The target is ribose-phosphate pyrophosphokinase from Alphaproteobacteria.

Target sequence: MFDPIEVRELLIGAARAGNALTYSQMLRLLGYRFTRPKMRALCKVLDSIDQDGRVAGEPDLAVLVVRQSDGLPGQGWFVARSHLAETMKGTWPLDWEGADAKAYVKLHQEQAFEYWRER

Starting nanobody (VHH), numbered sequentially along the chain: DVQLVESGGGLVQAGGSLRLSCAASGFTFRVRIMYWGRQAPGKGREWVSGITVKRGTTAYASSVKGRFTISRDNAKNTLYLQMNNLKPEDTALYYCAKPVGLGRGYPPDEPLVYWGQGTQVTVSS

Here is the predicted structure of the unmutated complex.
Amino acid sequence: MFDPIEVRELLIGAARAGNALTYSQMLRLLGYRFTRPKMRALCKVLDSIDQDGRVAGEPDLAVLVVRQSDGLPGQGWFVARSHLAETMKGTWPLDWEGADAKAYVKLHQEQAFEYWRER
Amino acid sequence: DVQLVESGGGLVQAGGSLRLSCAASGFTFRVRIMYWGRQAPGKGREWVSGITVKRGTTAYASSVKGRFTISRDNAKNTLYLQMNNLKPEDTALYYCAKPVGLGRGYPPDEPLVYWGQGTQVTVSS
Repeated sequence: MFDPIEVRELLIGAARAGNALTYSQMLRLLGYRFTRPKMRALCKVLDSIDQDGRVAGEPDLAVLVVRQSDGLPGQGWFVARSHLAETMKGTWPLDWEGADAKAYVKLHQEQAFEYWRER
Repeated sequence: DVQLVESGGGLVQAGGSLRLSCAASGFTFRVRIMYWGRQAPGKGREWVSGITVKRGTTAYASSVKGRFTISRDNAKNTLYLQMNNLKPEDTALYYCAKPVGLGRGYPPDEPLVYWGQGTQVTVSS
């Protein structure tokens, strides 16, 4: 359904521009209107992209896809990190919204911007 | 092998200051985002602060913002946390950490955040 190569290229473009994209903007660019099943399917592709990027020594890109309402990634991004905590002992127990979530997300977005701006 | 070795902890009175250090090896420190975290008795791990590779981009948990300052020296592969105006609530094991990738269904035992053994900070009232 989603082409990972196309999704990754859109995210790199956003990183170079220093911008986040909303889920609706991402889906529209990929030829779909927003639905929750489509959003969840997009999130799985985003997870796969970040796994591959980690192997290549690149920063996370999924953090650039955010909700229009508050500028934060969806609950699935936070839950996926929380879900892996039991098996990997390395995740942060963060609230899914609020000032600490915003600070944490901003840090990761800035890392992606710094990385791709020079590439 | 990745190694993160924290130091600089200790016992300090409320209102006091401490400077923590984290010596990093086994990875290319100067191109990685780095964090400080802490774990207080009876509580889960808490993200405290982070810093990107550019020294001007930092972020802090609301509980420490304005009191703590994260910094890094890429030439020495060292991360720092300056802690000022310490409160009893800051009592915790402090550790530095680096991110690993988000691994859904890929190396199932790979940690999302790699951290050191920690250094104890105890703030007496």

All structures and effects on binding described here are computed, and none has been measured experimentally.

## Candidate 1: position 57

With the starting nanobody as the template, T to N at position 57 in CDR2 is predicted to leave binding essentially unchanged. Threonine rests against target E110, and asparagine keeps that contact while hydrogen bonding to target E110 and E114. These bonds may do little more than replace bonds to water. The template keeps T57.

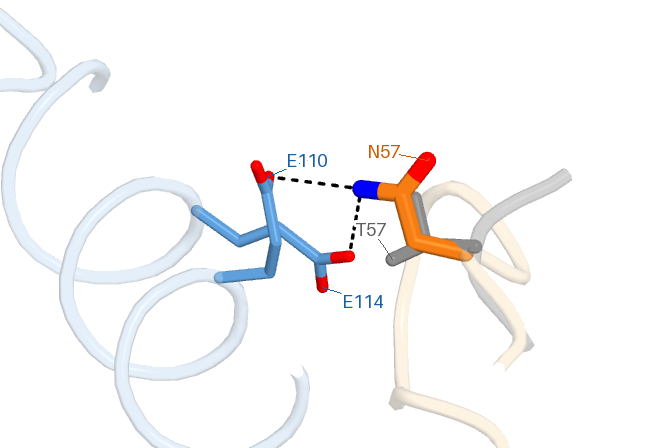
T to N at position 57 beside target E110 and E114, with the old side chain gray, the new one orange and target residues blue. Each close-up shows one of several predicted models, with close polar atoms joined by dashes; a bond that most other predictions lack is treated as absent in the text.

## Candidate 2: position 35

Y to F at position 35 in CDR1 is predicted to diminish binding. The tyrosine sits among target W92, Y104, L107 and H108 and hydrogen bonds to H108. Phenylalanine lacks only the hydroxyl, which suggests that this bond matters, although the candidate cannot be placed reliably on the target. Y35 stays.

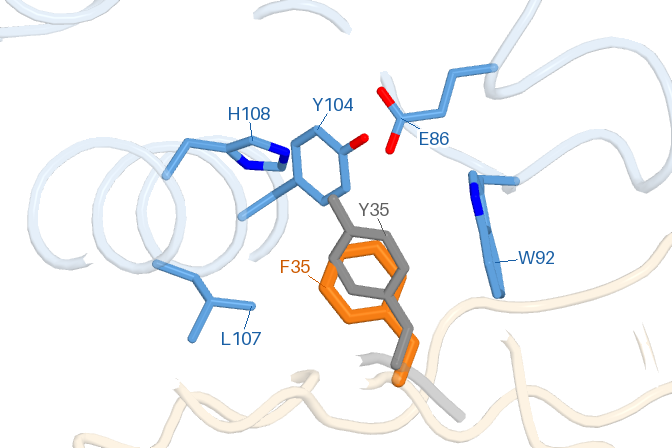
Y to F at position 35, with target W92, Y104, L107 and H108.

## Candidate 3: position 112

No appreciable change in binding is predicted for L to Y at position 112 in CDR3. Leucine lies against target L84, whereas tyrosine only grazes target T87. The hydrophobic contact therefore appears dispensable in this setting, and the template is retained.

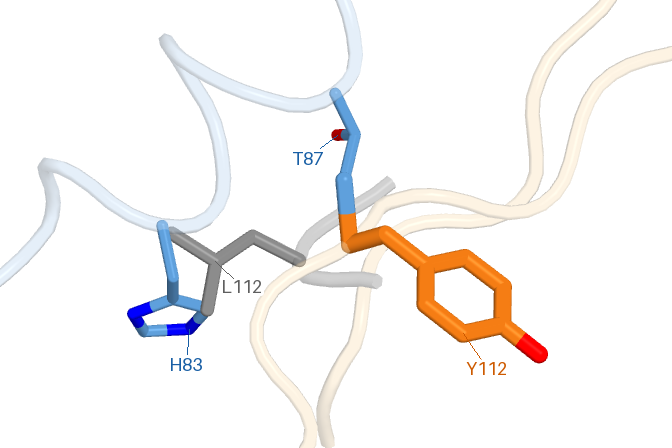
L to Y at position 112 near target H83 and T87, with the old binder superimposed on the new pose.

## Candidate 4: positions 33, 52 and 111

Together, I to M at position 33 (CDR1), T to H at position 52 (CDR2) and P to Y at position 111 (CDR3) are predicted to diminish binding sharply. In the template, I33 and T52 both meet target L107 and Q111, T52 also hydrogen bonds to target E114, and P111 has no consistent partner. Longer or bulkier side chains may crowd the target helix, but the modelled complex is too uncertain to show this, and no single edit can be blamed. All are discarded.

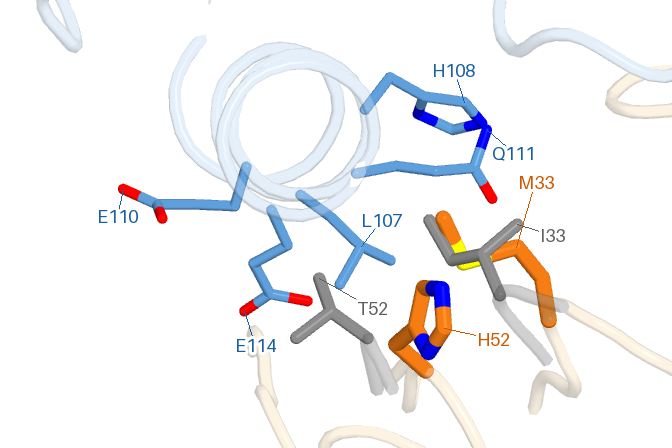
T to H at position 52 and I to M at position 33, with target L107, H108, E110, Q111 and E114.

## Candidate 5: position 99

P to D at position 99 in CDR3 is predicted to boost binding. Proline makes no lasting contact with the target, while aspartate forms a salt bridge with target R81. Framework residue W47 of the binder also gains contact with target L94. The new charge pair is the likeliest cause, though removing proline may also relax the loop. This candidate becomes the template.

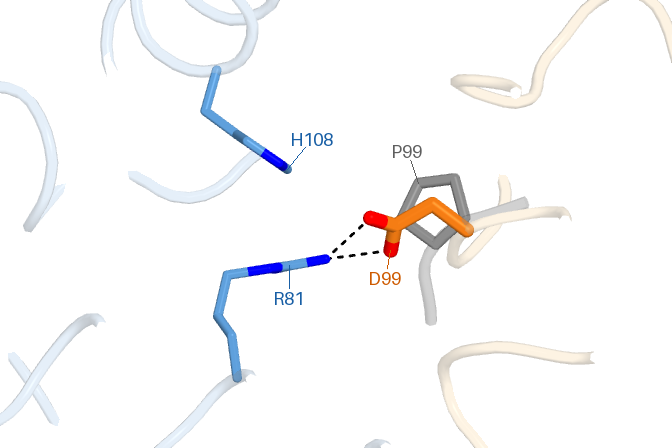
P to D at position 99, with target R81 and H108.

## Candidate 6: position 99

Predicted binding is greatly diminished by D to L at position 99. The salt bridge disappears, and leucine only brushes target R81 and H108. Since neither proline nor leucine can pair with arginine, the advantage of aspartate probably lies in its charge. D99 is kept.

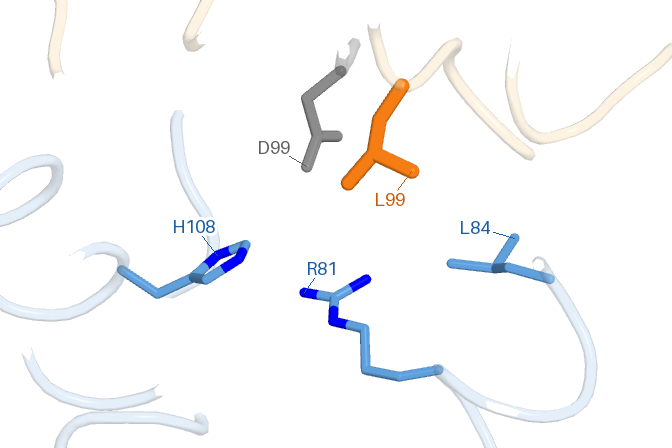
D to L at position 99, with target R81, L84 and H108.

## Candidate 7: position 57

T to R at position 57 leaves predicted binding about level. Arginine preserves the contact with target E110 and adds a salt bridge to it, but also comes close to the positive charge of target R117. Attraction and repulsion may cancel or, given the similar result with asparagine, this position may simply contribute little. T57 remains.

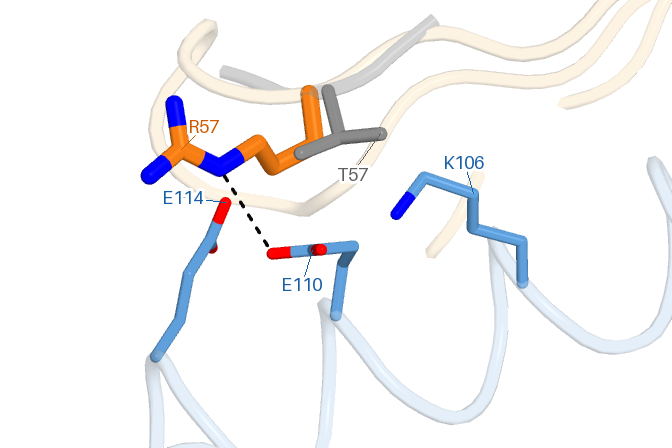
T to R at position 57, with target K106, E110 and E114.

## Candidate 8: position 32

In CDR1, R to G at position 32 is predicted to boost binding. Arginine has no stable target partner, and glycine makes only glancing contact with target Q111. CDR2 rearranges its contacts: binder R55 engages target E114, partly through a backbone hydrogen bond, while binder T52 and V53 release Q111. Removing the large side chain may let both loops settle better against the helix. G32 joins D99 in the template.

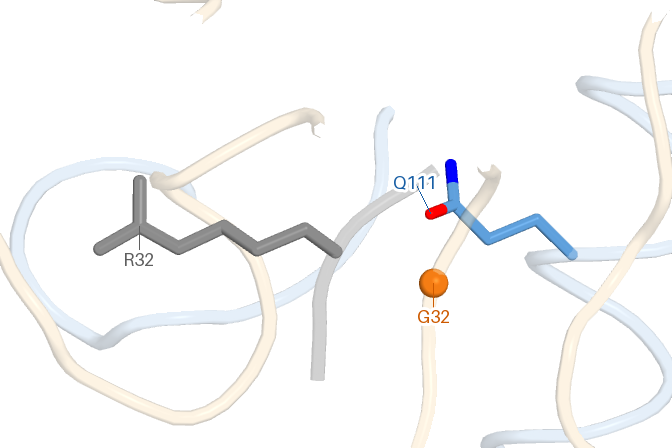
R to G at position 32, with target Q111.

## Candidate 9: position 54

Binding is expected to hold steady with K to R at position 54 in CDR2. Both side chains form a salt bridge with target E118, although arginine gives up the lysine's contact with target E114. The shared positive charge plausibly makes them interchangeable, and the template keeps K54.

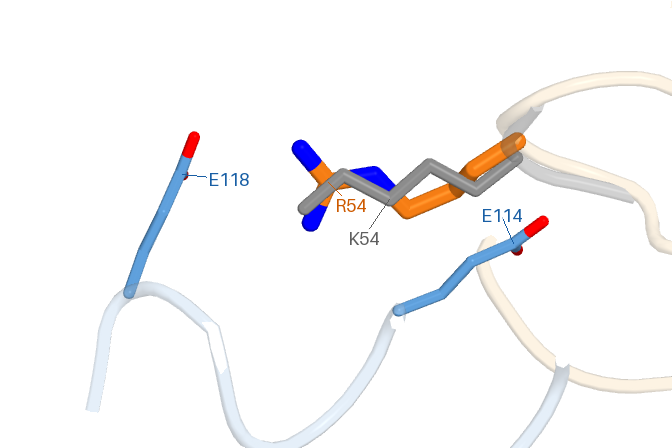
K to R at binder position 54, with target E114 and E118.

## Candidate 10: positions 56, 97 and 103

This candidate combines G to Y at position 56 (CDR2) with A to Y at position 97 and G to L at position 103 (both CDR3), and is predicted to diminish binding. On the binder, Y56 merely skims target E114, as glycine does, Y97 reaches target M88, and L103 loses the backbone hydrogen bond to target G57. The nanobody shifts, and its Y35 and W47 part from target W92 and L94, respectively. The added bulk may disturb the fit, but the edits cannot be judged separately. None is carried forward.

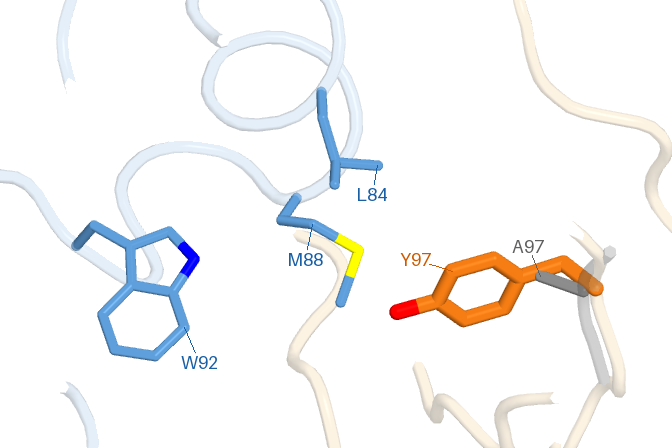
A to Y at position 97, with target L84, M88 and W92.

## Candidate 11: position 35

Y to R at position 35 is predicted to diminish binding. Arginine still hydrogen bonds to target H108 but lacks the ring's contacts with target W92 and Y104, and the salt bridge from binder D99 to target R81 is also lost. Taken with the phenylalanine result, this suggests that the site needs both the ring and the hydroxyl of tyrosine. The template is unchanged.

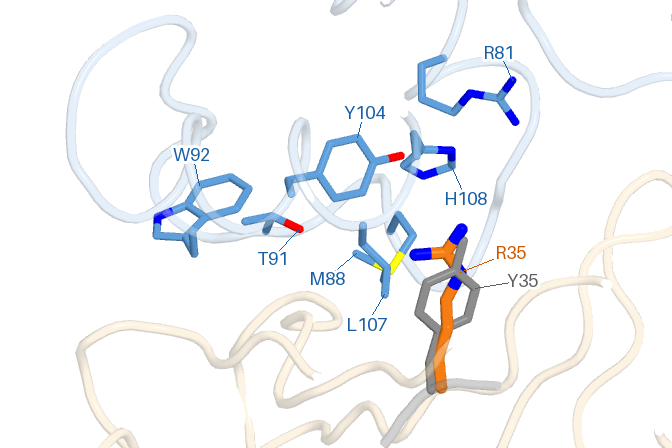
Y to R at position 35, with target residues including R81, W92, Y104 and H108.

## Candidate 12: positions 55, 102 and 109

R to Y at position 55 (CDR2), L to Y at position 102 and D to G at position 109 (both CDR3) are jointly predicted to boost binding. Binder Y55 stays against target E114, giving up a salt bridge with target E110 but removing a positive charge near target R117. Binder Y102 retains the leucine's contacts with target E58, P59 and Q111, extends to E114 and Y115, and hydrogen bonds to E114. Position 109 loses only a marginal contact with target M88.

Elsewhere, binder G32 gains a backbone hydrogen bond to target Q111, and binder T52 trades target E110 and E114 for L107. Broader aromatic contact and reduced repulsion are both plausible causes, but no edit is tested alone. All three enter the template.

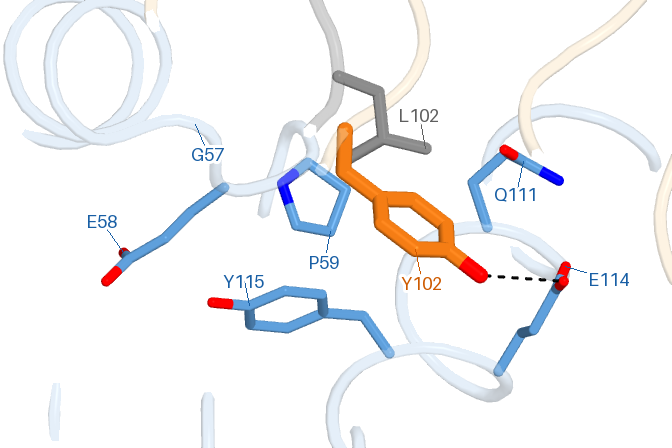
L to Y at position 102, with target E58, P59, Q111, E114 and Y115.

## Candidate 13: position 32

With G to F at position 32, predicted binding is diminished. The backbone hydrogen bond to target Q111 is lost, the ring finds no steady partner, and binder Y102 lets go of target E114. Arginine and phenylalanine both fare worse than glycine, which points to a need for small size or backbone flexibility. G32 is retained.

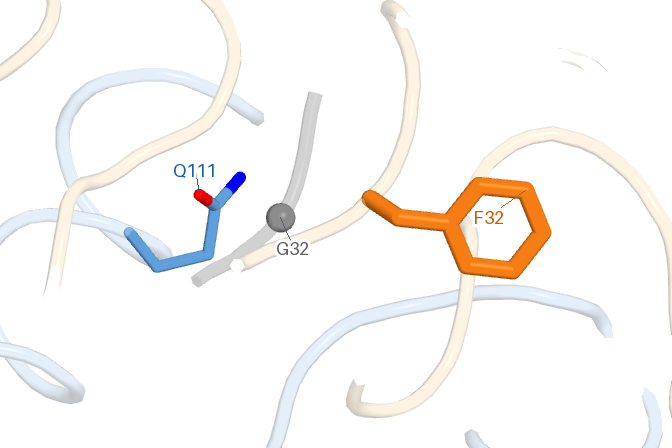
G to F at position 32, with target Q111.

## Candidate 14: position 33

I to Y at position 33 is predicted to diminish binding. Either residue lies against target L107, H108 and Q111, so the local contacts do not explain the difference. Binder W47 loses target L94 and binder T52 loses target L107, perhaps because the larger ring displaces nearby parts of the interface. I33 stays.

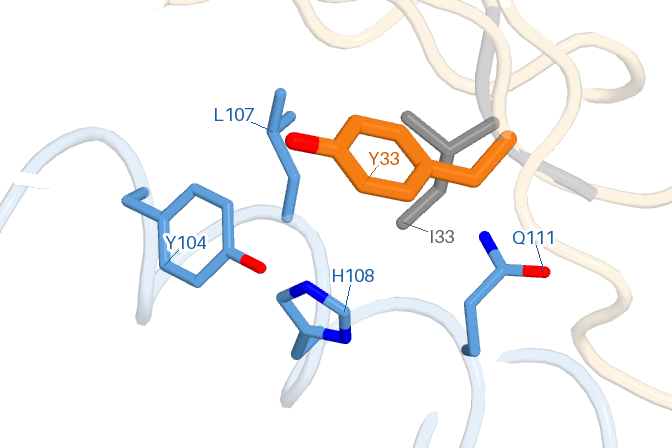
I to Y at position 33, with target Y104, L107, H108 and Q111.

## Candidate 15: position 101

The CDR3 edit G to R at position 101 diminishes computed binding. Glycine lightly touches target E58 and Q111. Arginine forms a salt bridge with target D60, but lies against target R54 and near target R81, both positively charged. Repulsion, along with the lost hydrogen bond from binder Y102 to target E114, may outweigh the new pairing. The edit is dropped.

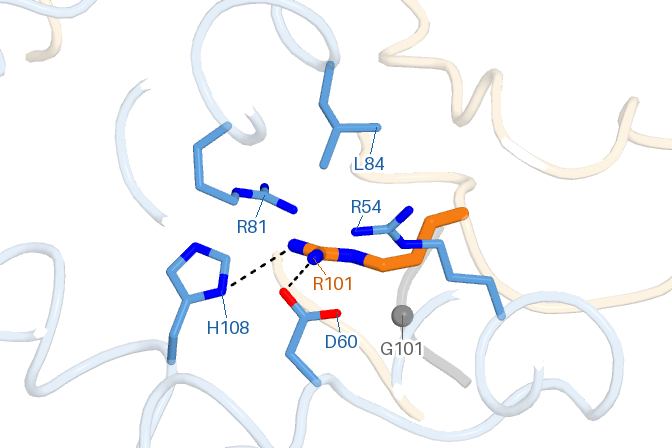
G to R at position 101 near target R54, D60 and R81, with the old binder superimposed on the new pose.

## Candidate 16: positions 99, 109 and 113

D to L at position 99, G to D at position 109 and V to S at position 113, all in CDR3, are predicted to diminish binding severely. Binder L99 meets target L84 in place of the salt bridge with target R81, while positions 109 and 113 have no consistent contacts before or after. The nanobody shifts, losing contacts at its G32, Y35 and W47. Candidate 6 shows that the edit at position 99 alone can cause a large predicted loss, so it is probably a major cause here. The template stands.

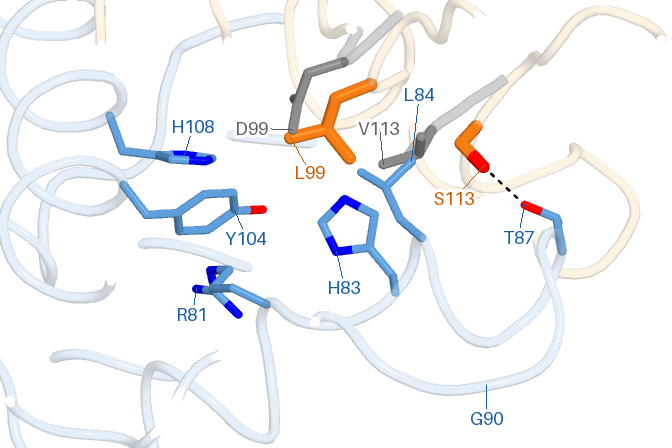
D to L at position 99 and V to S at position 113, with target residues including R81, L84, G90 and H108.

## Candidate 17: positions 31, 102 and 112

Combining V to N at position 31 (CDR1), Y to L at position 102 and L to Q at position 112 is predicted to diminish binding. Position 31 stays at the fringe of the interface. Binder L102 loses the tyrosine's contact and hydrogen bond with target E114, and binder Q112 keeps target L84 while exchanging target R54 for M88. The result is consistent with a useful role for Y102 but does not isolate it. None of the edits is kept.

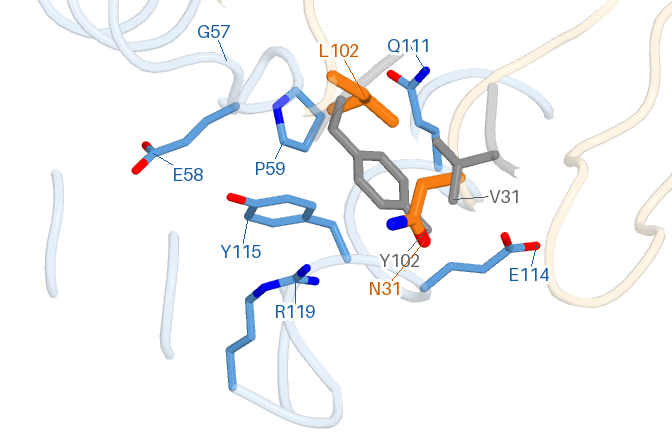
Y to L at position 102 and V to N at position 31, with target E58, P59, Q111, E114, Y115 and R119.

## Candidate 18: position 113

V to I at position 113 has no clear effect on predicted binding. Valine makes no persistent contact, and the slightly larger isoleucine just reaches target W92, while binder R45 gains contact with target G90. These additions seem too peripheral to matter, and V113 remains.

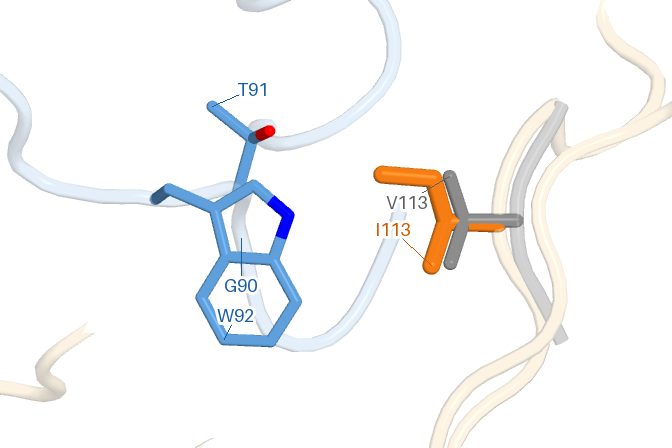
V to I at position 113, with target G90, T91 and W92.

## Final template and target preferences

The best design of the series is candidate 12: DVQLVESGGGLVQAGGSLRLSCAASGFTFRVGIMYWGRQAPGKGREWVSGITVKYGTTAYASSVKGRFTISRDNAKNTLYLQMNNLKPEDTALYYCAKDVGYGRGYPPGEPLVYWGQGTQVTVSS

It carries R to G at position 32, R to Y at position 55, P to D at position 99, L to Y at position 102 and D to G at position 109. Together these edits are predicted to boost binding greatly over the starting nanobody, and the interface is modelled with confidence.

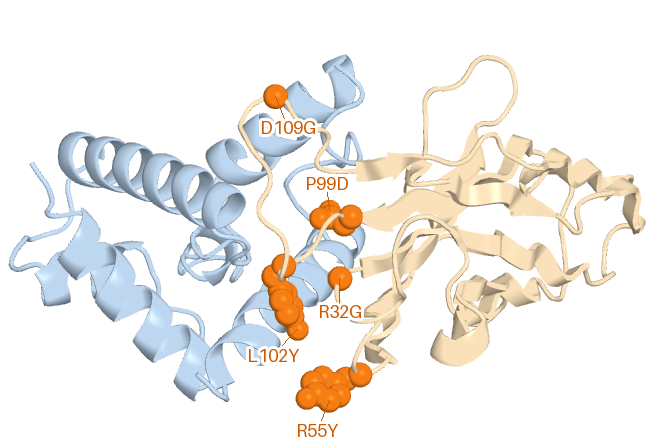
The final complex, with the target pale blue, the binder pale orange and the side chains that differ from the start as orange spheres.

The predictions favor a binder that covers the target helix from D100 to Y115 and the neighboring loop around W92. Single edits give the firmest guidance: aspartate at binder position 99 to pair with target R81, tyrosine at 35 to meet target W92 and Y104 and hydrogen bond to H108, glycine at 32 beside target Q111, and isoleucine over a bulkier ring at 33. In the modelled complex, binder framework residues R45, W47, Y95 and W115 also gather around target W92, though none is varied here.

Combined edits give more tentative support to tyrosines at binder positions 55 and 102, both against target E114, and to glycine at 103, whose backbone bonds to target G57. Binder positions 54, 57, 112 and 113 tolerate the single edits tried. The predictions disfavor large side chains at binder position 32, loss of the ring or hydroxyl at 35, a nonpolar residue at 99, and arginine at 101, where it lies close to target R54 and R81.